# Recognizing a strand of Sevenless with a nanobody

A β-strand offers backbone hydrogen bonds that are much the same in any protein. To recognize one strand in particular, a binder must also suit the surrounding side chains, which here mix hydrophobic groups with amides and positively charged arginines. The target is a fibronectin type-III domain of Sevenless from Drosophila melanogaster, and the binder is a nanobody.

Target sequence: AGGKPHSLKALLGAQAAKISWKEPERNPYQSADAARSWSYELEVLDVASQSAFSIRNIRGPIFGLQRLQPDNLYQLRVRAINVDGEPGEWTEPLAARTWPL

Starting nanobody: QVQLVESGGGLVQAGGSLRLSCAASGFTFSLYTMGWYRQAPGKQRELVAAINSSGVLIYADFVEGRFTISRGNAKNTVYLQMNSLSVEDTAVYYCATSSSTNVQAIPDYWGQGTQVTVSS

Predicted structure:
Amino acid sequence: AGGKPHSLKALLGAQAAKISWKEPERNPYQSADAARSWSYELEVLDVASQSAFSIRNIRGPIFGLQRLQPDNLYQLRVRAINVDGEPGEWTEPLAARTWPL
Amino acid sequence: QVQLVESGGGLVQAGGSLRLSCAASGFTFSLYTMGWYRQAPGKQRELVAAINSSGVLIYADFVEGRFTISRGNAKNTVYLQMNSLSVEDTAVYYCATSSSTNVQAIPDYWGQGTQVTVSS
Repeated sequence: AGGKPHSLKALLGAQAAKISWKEPERNPYQSADAARSWSYELEVLDVASQSAFSIRNIRGPIFGLQRLQPDNLYQLRVRAINVDGEPGEWTEPLAARTWPL
Repeated sequence: QVQLVESGGGLVQAGGSLRLSCAASGFTFSLYTMGWYRQAPGKQRELVAAINSSGVLIYADFVEGRFTISRGNAKNTVYLQMNSLSVEDTAVYYCATSSSTNVQAIPDYWGQGTQVTVSS
């Protein structure tokens, strides 16, 4: 079954954010080496403009976003990618608003 | 002195493919973030894709899985494989580099650009 990250959180500034999450729960029958090969994709959607970008091949469960618009609403979601390049399910979107300057 | 030399641009029919290359010199290539940007007539220059020294990638949403950035550190070269091209992809494509590991960083250095023209 595809692993899904959880506990997606954002620590927001005006033009930056630290995004963190927890690894998918491990199937007890999977090898530890396979679990350690996961990478992550983070999708960032600017709700007002409807433009988005994705950050891929993130190795740890954390990522620092920069160059965000201040006082602006974003939707964030993360998914894990297995060793074969197959994506798991996305987290539920997290709505997050940056601070004003 | 940093030099970035793009190649592989040209005229292609819609639905076709091109592979852009950028040969880099004058810096420790494996430590730098490499990126591709484009500028269509009358538009601002925009990010297409970038890859940092650890292999973290960023893609603009308009790429929609059609383009792939990659790097060959042994050859000091960054690539952009462009598939399923449409007229909206017509632009000058620039190679760019930054000493920052942040794929979102504004590049420090730019190549002269290579023209990609997609005909219908």

All structures and outcomes here are computed predictions, not measurements. Numbering is sequential along each chain and follows no antibody scheme.

Initially, binder Gly55, Leu57 and Tyr59 in CDR2 and framework Asp61 hydrogen-bond through their backbones to target Asn57, Arg56, Ser54 and Ala52, respectively. CDR3 meets target Gln66 and Arg67. Each mutant is compared with its parent, the best design so far.

## Gly55→Gln, Leu57→Asn, Tyr59→Trp

This mutant is classified, by prediction, as strongly affinity-reducing. In the parent, binder Leu57 and Tyr59 both lie against target Arg56. A smaller polar group and a larger ring may disturb that fit, but the mutant has no reliable placement to inspect. The parent stays.

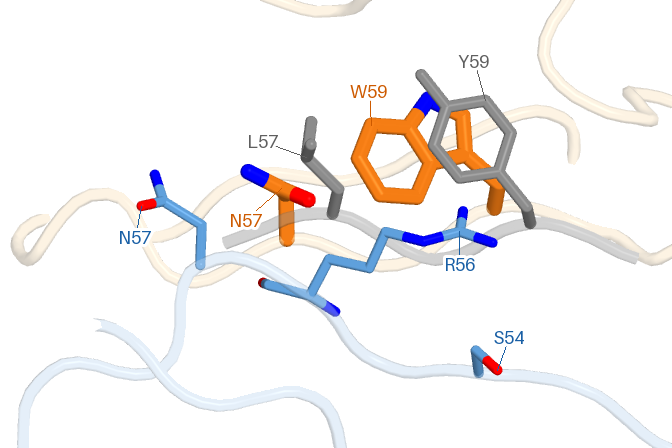
Tyr59→Trp and Leu57→Asn near target Ser54, Arg56 and Asn57, with old side chains gray, new ones orange and target residues blue. These views use one predicted model apiece and draw its polar contacts as dashes; the text counts only contacts that most of the models share.

## Val56→Ala, Ile58→Phe, Ile106→Tyr

These changes greatly weaken predicted affinity and are dropped. Binder Ile58 normally covers target Phe53 and Ile55, Ile106 rests on target Arg67, and Val56 only grazes the surface. The mutant's binding geometry is uncertain, so no single change can be blamed.

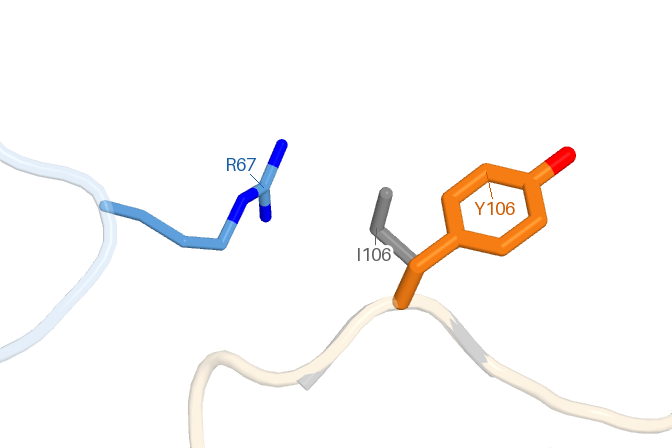
Ile106→Tyr overlaid on the parent's pose, beside target Arg67.

## Gly55→Arg, Ser100→Asp

If we introduce this pair, we see tighter predicted binding. Binder Arg55 keeps the backbone hydrogen bond to target Asn57, position 100 makes no persistent contact before or after, and binder Asn102 loses its hydrogen bond to target Gln66. These contacts do not explain the gain. The mutant becomes the parent.

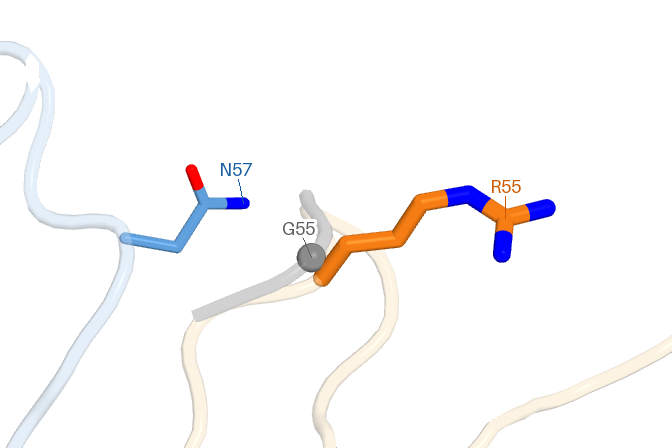
Gly55→Arg beside target Asn57.

## Val56→Gln, Leu57→Asp

Relative to the new parent, modelled binding deteriorates sharply, and neither change is kept. No dependable complex emerges. Aspartate might attract target Arg56, but it is a poor strand former, while glutamine puts a polar group near hydrophobic target Ile55 and Phe63.

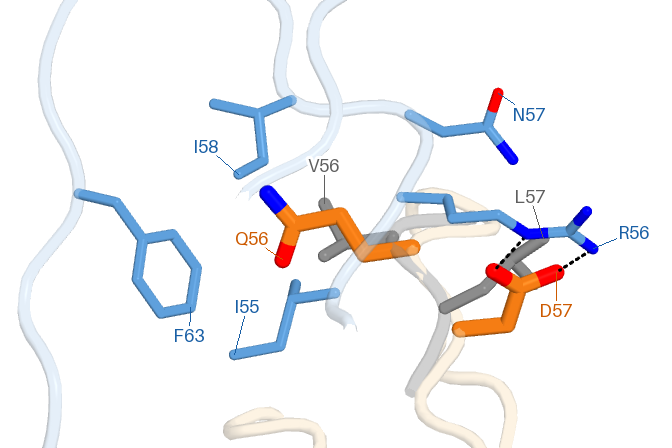
Leu57→Asp and Val56→Gln with target Ile55, Arg56, Asn57 and Phe63.

## Leu57→Gln, Gln104→Tyr

What this mutant does to predicted binding is reduce it severely. The parent's Gln104 touches target Phe53 and Gln66, hydrogen-bonds to the latter's backbone, and uses its own backbone to bond target Arg67. Tyrosine may not fit this arrangement, although the new contacts are unresolved. The parent stands.

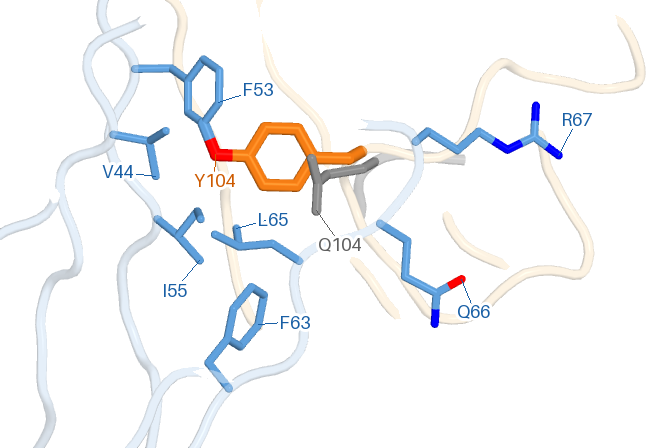
Gln104→Tyr among target Phe53, Gln66 and Arg67.

## Ile58→Met, Tyr59→Gln, Asn102→Thr

This combination is expected to impair binding greatly and is discarded. It replaces the side chains resting on target Phe53, Ile55, Arg56 and Gln66 all at once. Flexible methionine and glutamine may support the paired strand less well, but no trustworthy structure confirms this.

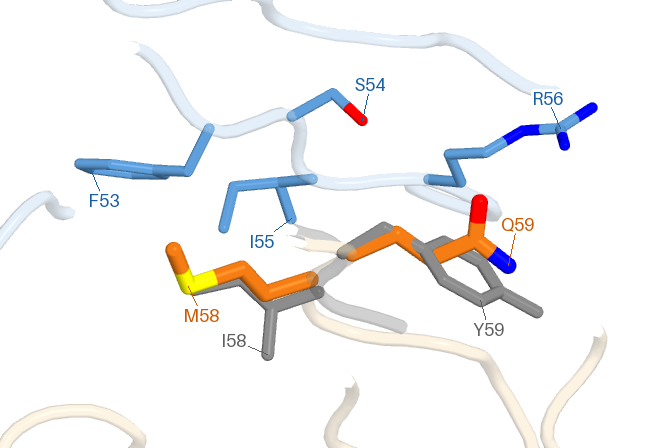
Ile58→Met and Tyr59→Gln overlaid on the parent's pose, along target Phe53 to Arg56.

## Leu57→Gly, Ile58→Phe

The computed classification is roughly affinity-neutral, so the parent remains. Binder Gly57 loses side-chain contact with target Arg56 but keeps the backbone hydrogen bond. Binder Phe58 covers target Phe53 and Ile55 as isoleucine does, and Asn102 regains its bond to target Gln66. Leucine's packing appears dispensable in this setting.

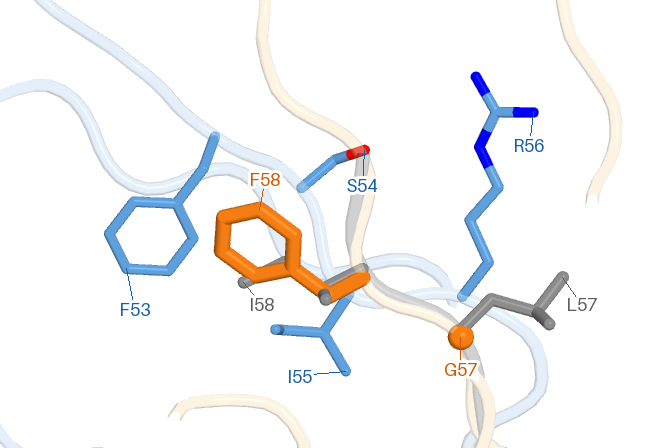
Ile58→Phe and Leu57→Gly along target Phe53 to Arg56.

## Leu57→Ile, Ile106→Leu

These swaps leave predicted affinity about as it is and are not adopted. Binder Ile57 retains only the backbone bond to target Arg56, and Leu106 merely brushes target Arg67. Both positions apparently tolerate some loss of packing.

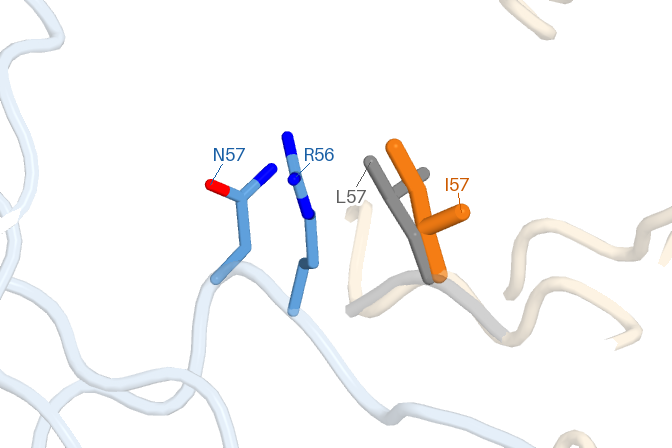
Leu57→Ile beside target Arg56 and Asn57.

## Leu57→Tyr, Asn102→Thr, Gln104→Glu

With these changes, we see far looser predicted binding and no settled orientation. The parent, which is retained, contacts target Gln66 through both Asn102 and Gln104. Glutamate resembles glutamine in shape but lacks its amide donor, so it may forfeit the bond to the target backbone.

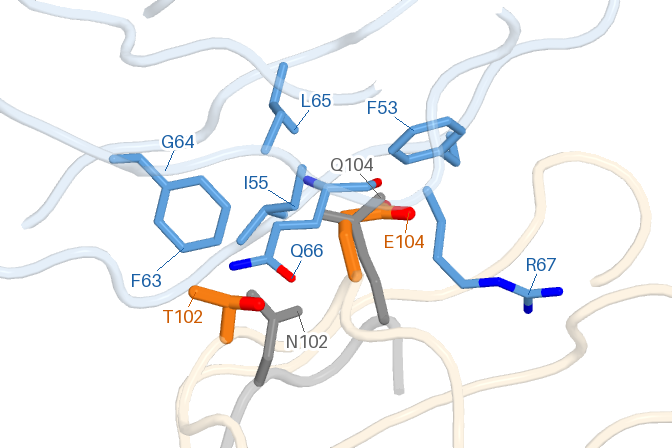
Gln104→Glu and Asn102→Thr near target Phe53, Gln66 and Arg67.

## Tyr59→Trp, Gln104→His

Against the parent, computed binding deteriorates steeply, and the pair is rejected. Both original residues combine packing with hydrogen bonding, at target Ser54 and Arg56 for one and Gln66 and Arg67 for the other. The new rings may fit poorly, though their positions cannot be established.

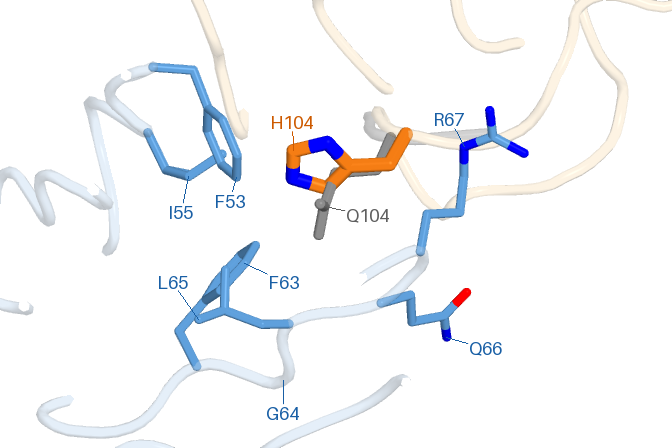
Gln104→His overlaid on the parent's pose, near target Phe53, Gln66 and Arg67.

## Arg55→Ser, Leu57→Val, Ile58→Arg

The predicted effect of this mutant is to reduce binding drastically, so it is set aside. Its interface is undefined. One plausible cause is that binder Arg58 brings a charge to target Phe53 and Ile55, where isoleucine supplies a matching hydrocarbon surface.

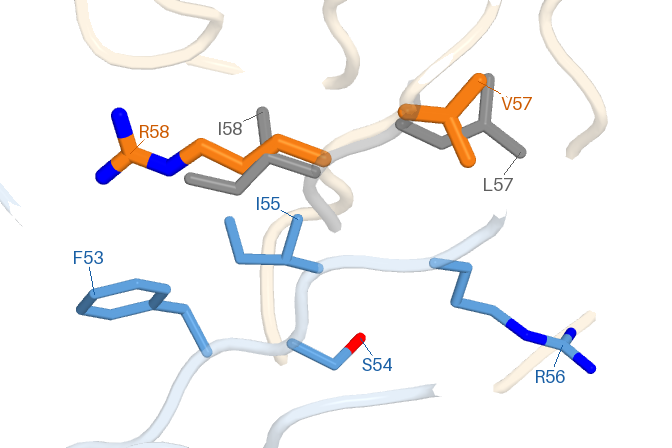
Leu57→Val and Ile58→Arg along target Phe53 to Arg56.

## Arg55→Asn, Leu57→Asn, Val103→Lys

These changes are predicted to impair binding heavily and go no further. Two asparagines may weaken backbone pairing with target Arg56 and Asn57, while lysine adds charge where valine skims target Ile55 and Phe63. Without a credible complex, both explanations remain open.

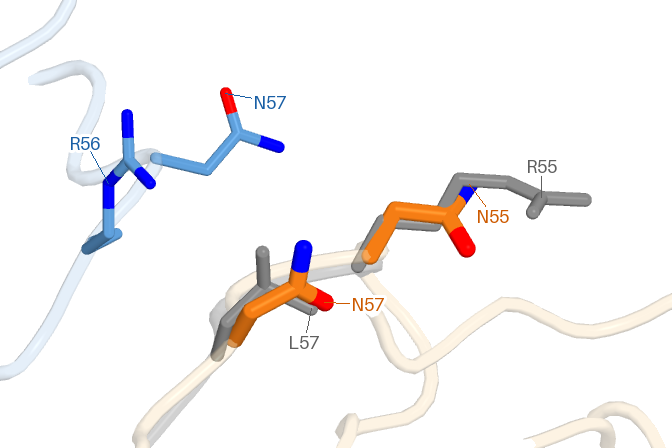
Leu57→Asn and Arg55→Asn overlaid on the parent's pose, beside target Arg56 and Asn57.

## Ile58→Ala, Tyr59→Asn, Ala105→Glu

Prediction classes this mutant as strongly affinity-reducing, with no clear binding mode. Shrinking binder positions 58 and 59 probably sacrifices packing on target Phe53, Ile55 and Arg56. Any attraction between binder Glu105 and nearby target Arg67 fails to compensate. The parent is kept.

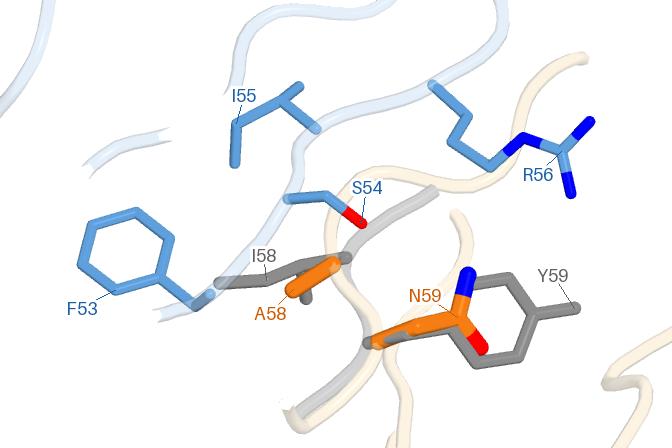
Ile58→Ala and Tyr59→Asn overlaid on the parent's pose, along target Phe53 to Arg56.

## Ile58→Leu, Tyr59→Gln

This pair weakens modelled affinity greatly and is not carried forward. Leucine stays hydrophobic but lacks isoleucine's strand-favoring β-branch, and glutamine removes the ring lying on target Arg56. Either could matter, and the mutant cannot be placed reliably.

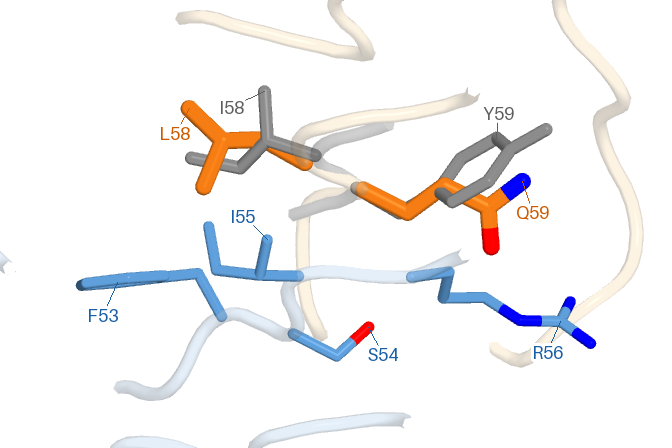
Ile58→Leu and Tyr59→Gln overlaid on the parent's pose, along target Phe53 to Arg56.

## Arg55→Gly, Ile58→Lys, Gln104→Glu

If we make these changes, predicted binding becomes much looser and the interface indeterminate. Glycine restores the starting residue, while the other changes put charges against target Phe53 and Ile55 and beside the Gln66 backbone. Stripping water from those charges may be costly. The parent continues.

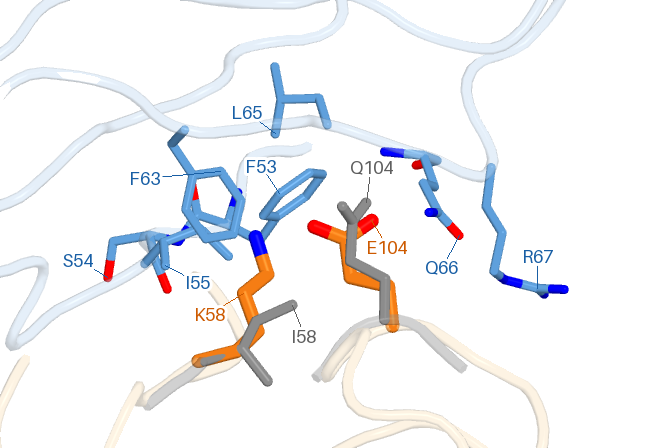
Gln104→Glu and Ile58→Lys near target Phe53, Ile55, Gln66 and Arg67.

## Arg55→Glu, Val56→Ile, Leu57→Glu

Relative to the parent, predicted binding improves greatly. Binder Ile56 now sits against target Phe63, which valine scarcely reaches. Binder Glu55 and Glu57 preserve the backbone bonds to target Asn57 and Arg56, although leucine's packing is lost.

The added hydrophobic contact may help, as may negative charge near target Arg56, but no salt bridge appears and the contributions cannot be separated. This mutant becomes the parent.

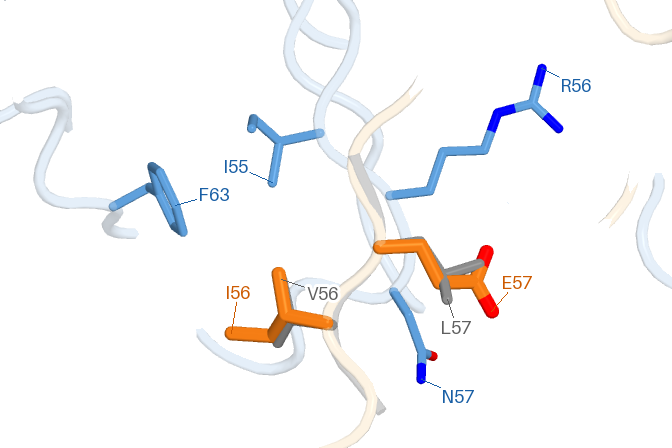
Val56→Ile and Leu57→Glu with target Ile55, Arg56, Asn57 and Phe63.

## Ile58→Tyr, Gln104→Glu

What this pair does to computed binding is reduce it sharply, leaving the new parent in place. Tyrosine adds a hydroxyl where isoleucine meets target Phe53 and Ile55, and glutamate again removes the likely donor to target Gln66. Either might explain why no convincing complex forms.

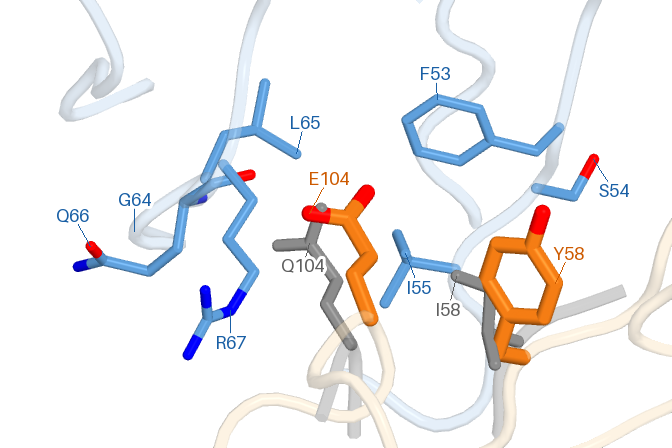
Gln104→Glu and Ile58→Tyr near target Phe53, Ile55, Gln66 and Arg67.

## Ile56→Glu, Glu57→Asp, Gln104→Asp

This mutant is expected to impair binding severely and is dropped. Its contacts are uncertain, but a carboxylate replaces the hydrocarbon on target Phe63, and the short aspartates may suit neither pairing with target Arg56 nor bonding to target Gln66.

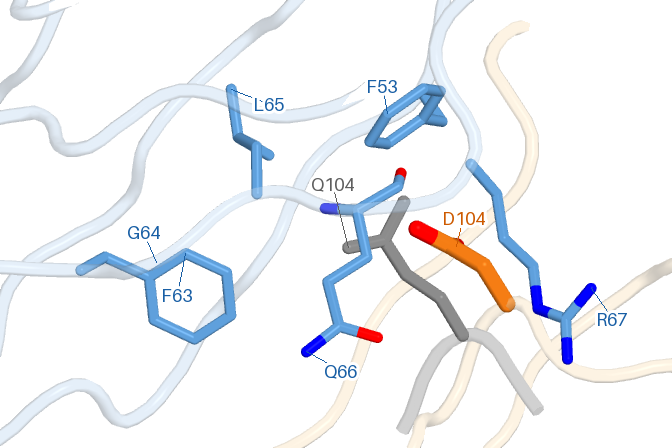
Gln104→Asp overlaid on the parent's pose, near target Phe53, Gln66 and Arg67.

## The resulting design

The best design differs from the start by Gly55→Glu, Val56→Ile, Leu57→Glu and Ser100→Asp. Its predicted binding is far better, and its interface is modelled with confidence.

Final sequence: QVQLVESGGGLVQAGGSLRLSCAASGFTFSLYTMGWYRQAPGKQRELVAAINSSEIEIYADFVEGRFTISRGNAKNTVYLQMNSLSVEDTAVYYCATSSDTNVQAIPDYWGQGTQVTVSS

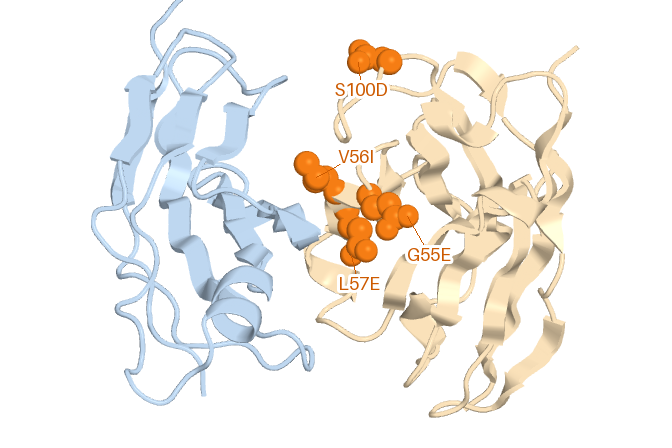
The whole complex, with the target pale blue, the binder pale orange and side chains differing from the start as orange spheres.

## What this target wants

The predictions favor a binder whose backbone at positions 55, 57, 59 and 61 hydrogen-bonds along target Ala52 to Asn57. Hydrophobic side chains accompany this pairing: binder Ile56 on target Phe63, and binder Ile58 on target Phe53 and Ile55. Phenylalanine at 58 is tolerated in one combination but not another. Glutamates at binder positions 55 and 57 are favored together with Ile56, and position 57 need not pack.

The favored binder also keeps aromatic Tyr59 against target Arg56, the neutral amides Asn102 and Gln104 at target Gln66, and an aliphatic residue at 106 near target Arg67. Every mutant replacing Tyr59 or Gln104 fares far worse, as does every one with a polar residue at 56, aspartate or asparagine at 57, or a positive charge at 58. The predictions favor avoiding these changes, with the caution that none is tested alone.